The target is a MipA/OmpV family protein from Burkholderiaceae.

Target sequence: RGLVAVRAGVTLFNAAELSVTIDTPVTHTSRGVSGHMDLAVPVFKTSQHEVIVTGTVHAGSGRYTQTFYGVTDAQSMTSRFRPYSTSGGIDSASMAIAWNWTLSRHWSVLATGGVTRLLGRYGDSPIVQSRSNYYGIAGVTYKF

Starting minibinder sequence: QPPPPPRAKERVLDYLRRQGVRRIVEVTVVEVEDEDGLTAIFSIIERDDDGPTLHVFRVYETDQLRPLNQ

Modelled complex:
């Protein structure tokens, strides 16, 4: 499975970053084209600590959104779910808070928490059990 | 119908990009799915002018979608 991502971004007010990412599958197992736009805002920064709040909107092509939120007639026949069709568009938005702590010249740690919410008709799909999903990231970095 | 793609890898890679990481040499991912969501552990090695840097991340994400064939 292969994926090519193209990213471009700009810095606003010497701090915030606005970026756009387009993800395109490059193999026959393609699930359609998707992309997202992010606004990352540092809200606290010292020599050892940085806190960044990021807002994200995500969009997918019709093939992408039908794959993940749709139910085809064939799928409906082999499941308990009714058929459901989607077209391309903005399918979700998220917010996250990330904290980076530099303990020394070698060690740093990261903690992130966030929520993603399905928008509009994508959340109305019969296979959706929760319009909101939550995520957490914890990490350790060692520079040799 | 496939499960929704886990967005954990994208979130980790976006974080590293914001930190200025440009060259990733190795990525190892272990994914575990349970009834409440997906857990992924990333081991990422990057190399820059100052030498190698190791990142190890654990990502947890809840499910939003029901599988078509439970």
């Amino acid at each position: 499975r292969g994926l090519v991502a193209v990213r471009a971004g700009v810095t606003l007010f010497n701090a915030a970053e606005l970026s756009v990412t387009i993800d395109t599958p490059v193999t026959h197992t393609s699930r359609g084209v998707s992309g997202h736009m992010d606004l990352a805002v540092p809200v606290f920064k010292t020599s050892q600590h940085e806190v960044i709040v990021t807002g994200t909107v995500h969009a997918g092509s019709g093939r992408y959104t039908q794959t993940f939120y749709g139910v085809t007639d064939a799928q409906s026949m082999t499941s308990r779910f009714r058929p459901y069709s989607t077209s391309g568009g903005i399918d979700s938005a998220s917010m996250a808070i990330a904290w980076n702590w530099t303990l020394s010249r070698h060690w740093s740690v990261l903690a992130t928490g966030g929520v993603t919410r399905l928008l509009g008709r994508y959340g109305d799909s019969p296979i959706v059990q929760s319009r909101s999903n939550y995520y957490g990231i914890a990490g350790v970095t060692y520079k040799f | 119908q496939p499960p929704p793609p886990p967005r954990a890898k994208e979130r980790v890679l976006d974080y590293l990009r914001r930190q200025g990481v440009r060259r990733i040499v190795e990525v190892t991912v272990v994914e575990v799915e349970d009834e409440d969501g997906l857990t992924a552990i990333f081991s990422i090695i990057e190399r820059d002018d100052d030498g190698p840097t190791l990142h190890v991340f654990r990502v947890y994400e809840t499910d939003q979608l029901r599988p078509l064939n439970q």

All structures and all shifts in binding described here are computed predictions, and none has been confirmed by measurement.

The first variant changes the binder's third strand with V56M, and it ranks about level with the starting design. Valine and methionine make the same backbone hydrogen bond to target V140. Pairing between strands uses main-chain atoms, which probably explains why the longer side chain adds nothing. The starting design remains the current lead.

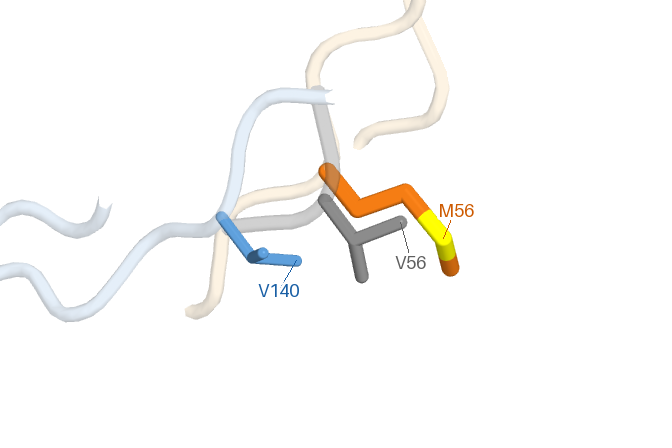
V56M beside target V140, with the old side chain in gray, the new one in orange and the target in blue. Only one of the repeated predictions is pictured each time, with dashes for its possible hydrogen bonds; a bond that most other predictions lack is treated as absent in the text.

Q64F, in the loop after that strand, leaves predicted affinity about the same. Like glutamine, phenylalanine rests against target L118 and N133 and pairs its backbone with Q129. Hydrogen bonds to target S130 and R131 disappear, while binder D63 gains a backbone bond to target Q129 that may offset the loss.

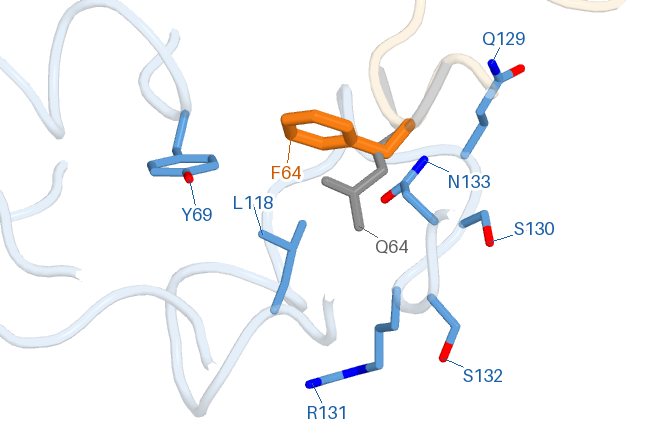
Q64F among target L118, Q129, S130, R131 and N133.

One position along, L65F also makes no clear difference to the ranking. The aromatic ring keeps leucine's contacts with target I127 and V128 and extends to Y69. Touching more of the target does not automatically improve a design.

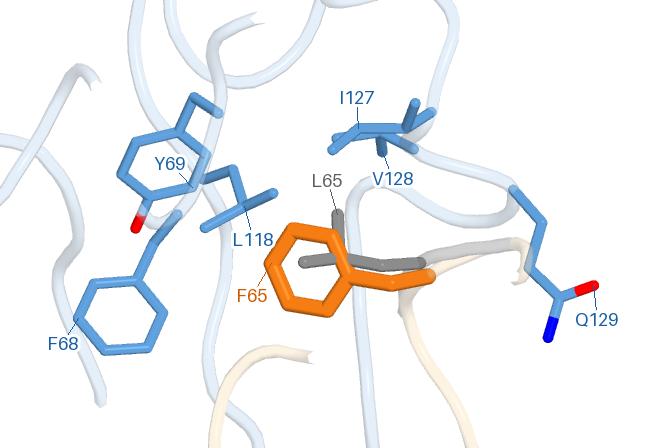
L65F with target Y69, I127 and V128.

With Q64L, the binder is predicted to bind about as well as the current lead. Leucine preserves the contacts with target L118, N133 and Q129 but gives up the bonds to S130 and R131. Together with the phenylalanine variant, this suggests that position 64 need not be polar as long as it covers this patch.

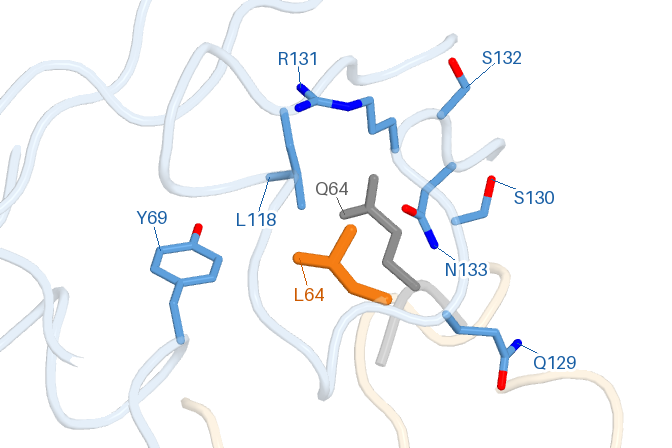
Q64L near target L118, Q129 and N133.

Near the binder's N-terminus, P3E has little effect on predicted affinity. Proline has no lasting contact here, whereas glutamate forms a salt bridge with target R1. On a terminal loop, such a pair may only just repay the cost of shedding water and losing mobility.

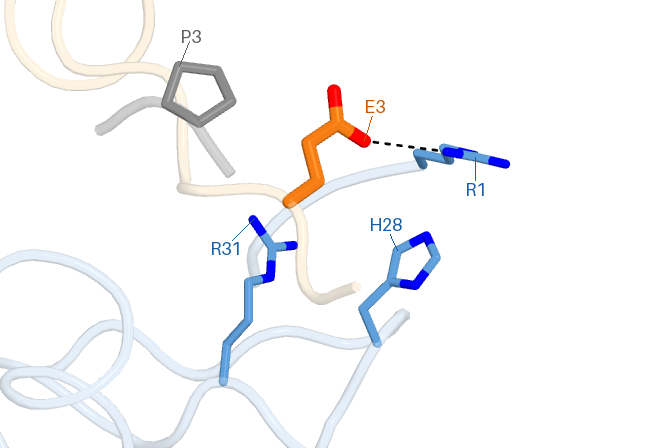
P3E with target R1, H28 and R31, the old binder overlaid on the new pose.

At the other end of the chain, N69G leaves the ranking essentially unchanged. Neither asparagine nor glycine holds a steady contact with the target, so there seems to be little to lose by removing the side chain.

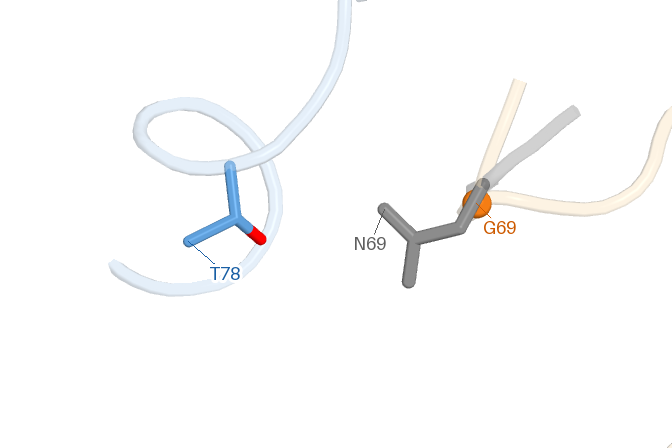
N69G near target T78.

R58V, in the third strand, raises predicted affinity. Both residues bond to target A138 through the backbone, so the direct contact does not explain the gain. Valine favors strand geometry and may steady this segment. Contacts also shift along the binder's first helix: A8 now meets target Y135 and I137, while binder R7 trades a salt bridge with target D91 for contact with T116. This variant becomes the current lead.

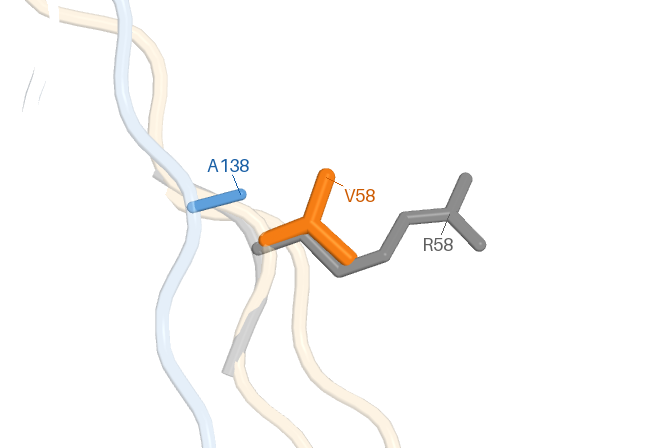
R58V beside target A138.

In the first helix, E10L ranks alongside the current lead. Glutamate sits near the like charge of target D23, and leucine removes that pairing while only grazing target H36. The apparent repulsion may cost little, or leucine may offer too little in its place.

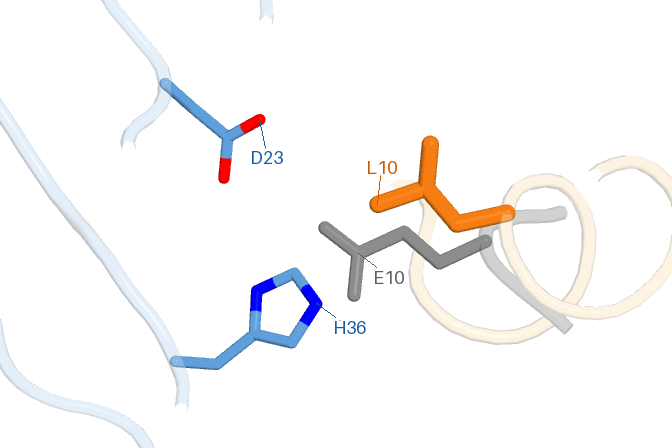
E10L with target D23 and H36.

D63N, at the end of the third strand, is predicted to bind better. Aspartate and asparagine both only brush target Q129, S130 and N133, so local contacts give no clear reason. Removing a negative charge while keeping the shape may make the residue easier to hold near the interface, and binder Q70 also gains contact with target R80. The current lead now carries R58V and D63N.

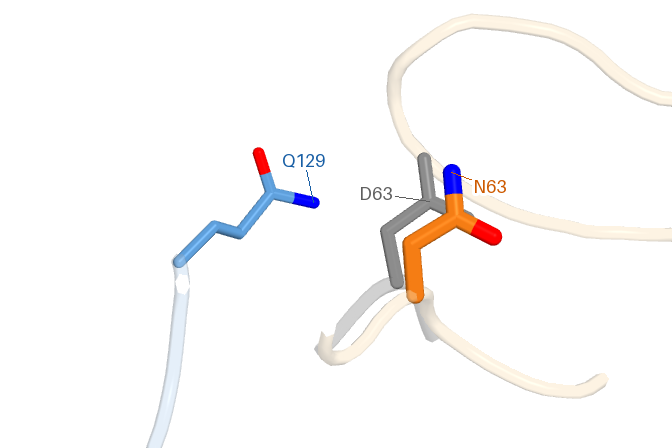
D63N next to target Q129.

Predicted affinity falls with E61D, in the same strand. Aspartate still hydrogen-bonds to target N133 and lies against Y135, but it is shorter by a methylene group. Keeping those contacts with less reach may force the binder to adjust, which would fit the loss of contact between binder R18 and target I52, and between binder Q70 and target R80. E61 stays.

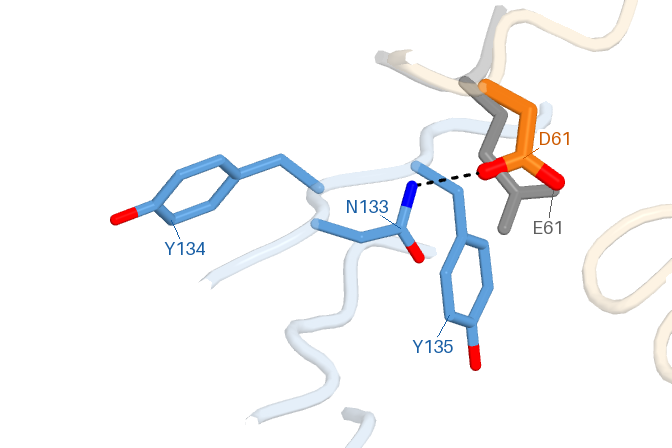
E61D alongside target N133, Y134 and Y135.

P6E, near the start of the first helix, ranks higher. Where proline has no stable partner, glutamate forms salt bridges with target R1 and R31. Matching this positive patch is the likely benefit. Placement seems to matter, since glutamate at binder position 3 reaches target R1 alone and brings no gain. P6E joins R58V and D63N in the current lead.

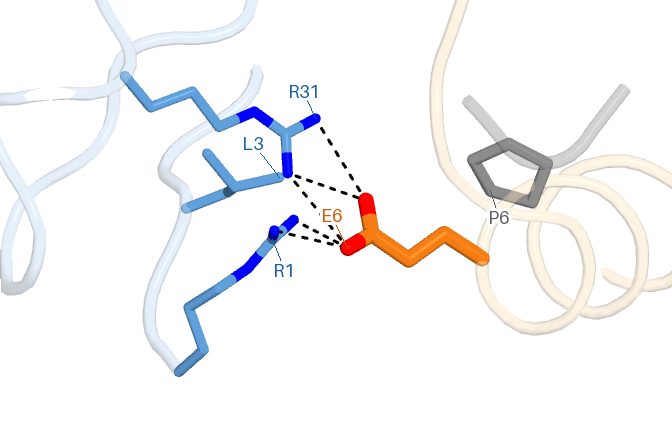
P6E with target R1, L3 and R31.

Changing that same residue with E6L is expected to hurt. The salt bridges to target R1 and R31 vanish, and leucine finds no steady contact of its own. Binder P2 settles against target R31, T67 and F68, but this apparently does not compensate. The result suggests that glutamate contributes more than the removal of proline, and E6 is kept.

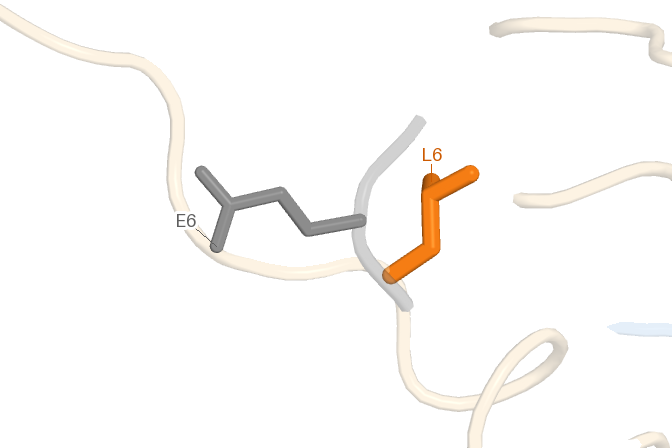
E6L, with the old binder overlaid on the new pose and no target residue near enough to draw.

Further along the helix, R11S makes predicted affinity fall sharply. Arginine lies across target Y135 and I137, which serine can scarcely reach. Arginine's long hydrocarbon stem makes it useful for packing, and losing that bulk probably leaves the helix poorly supported. The hydrogen bond from binder Y15 to target N100 also disappears. The current lead retains R11.

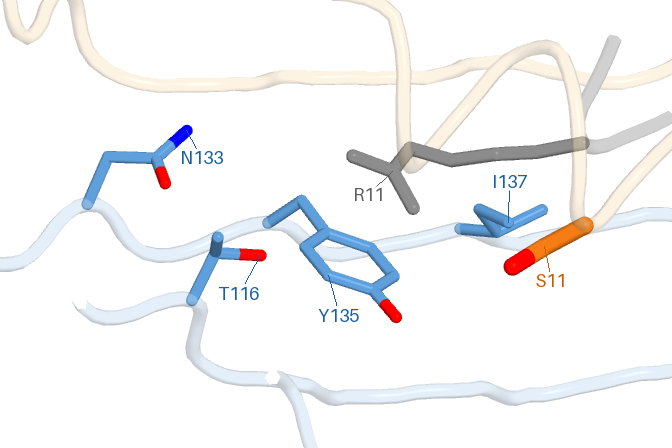
R11S with target T116, N133, Y135 and I137.

N69P, in the C-terminal tail, neither raises nor lowers predicted affinity appreciably. Asparagine lightly touches target T78 in the current lead, while proline sits more fully against T78 and S79. Since glycine is also neutral here, this position appears to contribute little, and the change is not carried forward.

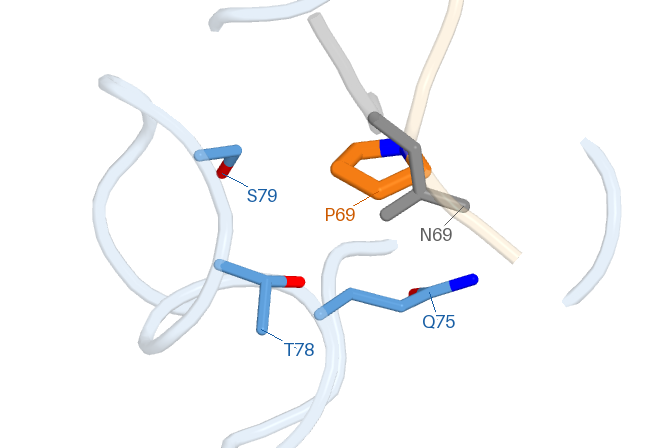
N69P near target Q75, T78 and S79.

The loop variant R66Q ranks about the same as the current lead. Glutamine keeps the contacts with target F81 and Q129 and the backbone bond to I127, but loses arginine's packing against I127 and its hydrogen bond to the P126 backbone. In exchange, a like-charge encounter with target R80 becomes a hydrogen bond. These effects plausibly cancel, and binder R66 stays.

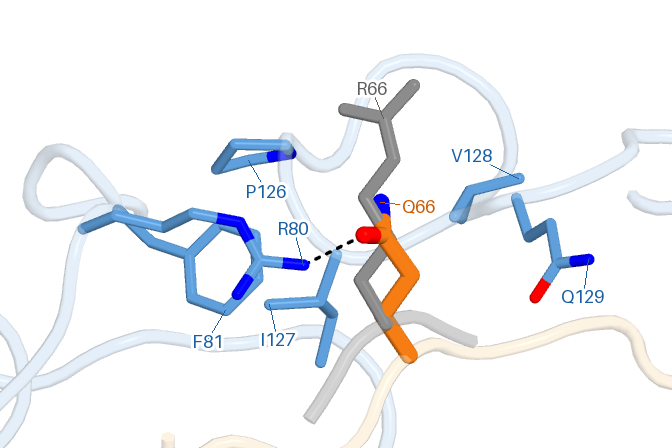
R66Q among target R80, F81, P126, I127 and Q129.

H55Q, in the third strand, is predicted to bind far worse. Histidine both rests against target T141 and hydrogen-bonds to it, whereas glutamine keeps the contact without the bond. Although both are polar, the rigid ring may position its nitrogen in a way the flexible amide does not. Binder E6 also loses its salt bridge to target R31, so the cost may extend beyond this site. H55 is retained.

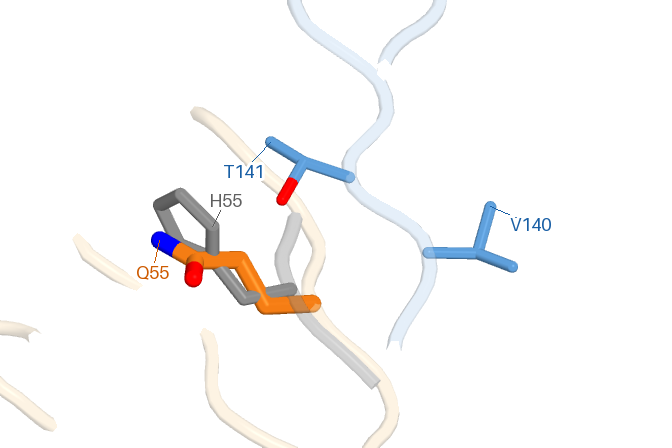
H55Q beside target V140 and T141.

Back in the loop, R66L decreases predicted affinity. Leucine keeps the same contacts with target F81, Q129 and the I127 backbone as glutamine does, and likewise loses the P126 bond and I127 packing. Its side chain cannot hydrogen-bond to target R80 in return. The comparison suggests that position 66 needs a polar interaction as well as packing, and the current lead is unchanged.

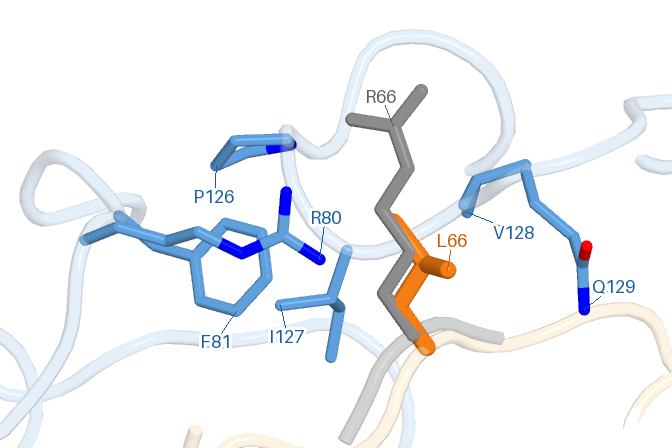
R66L among target R80, F81, P126, I127 and Q129.

The helix variant E6I ranks lower. Isoleucine finds new contacts with target T56 and H58 but forfeits the salt bridges to R1 and R31. Proline, leucine and isoleucine all trail glutamate here, which points to charge as the useful property. E6 remains.

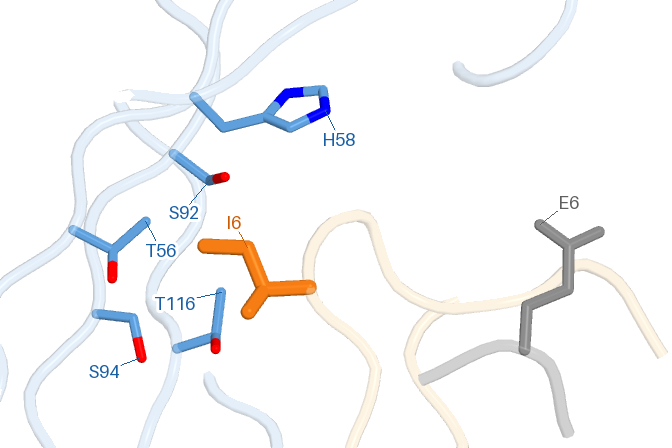
E6I with target T56, H58 and nearby residues, the old binder overlaid on the new pose.

The best design overall combines P6E, R58V and D63N. It ranks far higher than the starting design, and its interface is predicted with confidence.

Final sequence: QPPPPERAKERVLDYLRRQGVRRIVEVTVVEVEDEDGLTAIFSIIERDDDGPTLHVFVVYETNQLRPLNQ

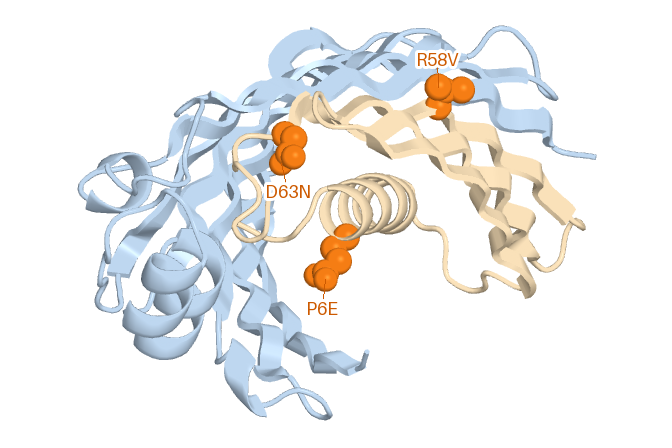
The final complex, with the target in pale blue, the binder in pale orange and the side chains that differ from the start as orange spheres.

The predictions favor a binder whose strand, from P52 to T62, pairs backbone to backbone with the target between Y134 and F144. Along that binder strand, they favor histidine at 55 to hydrogen-bond with target T141, valine over arginine at 58, glutamate over the shorter aspartate at 61, and neutral asparagine over aspartate at 63. Binder F57 and V59 cover the hydrophobic surface around target I137, although no variant tests them.

On the binder's helix, the preferred residues are an acidic one at 6, facing target R1 and R31, and a long one such as arginine at 11, reaching target Y135 and I137. In the binder's C-terminal loop, position 66 does best with a side chain that both packs and hydrogen-bonds, as arginine and glutamine do. Binder positions 3, 10, 56, 64, 65 and 69 tolerate the changes tried without a predicted gain. The predictions argue most strongly against shrinking R11 to serine or replacing H55 with glutamine, and they also discourage shortening E61 or placing purely hydrophobic side chains at 6 and 66.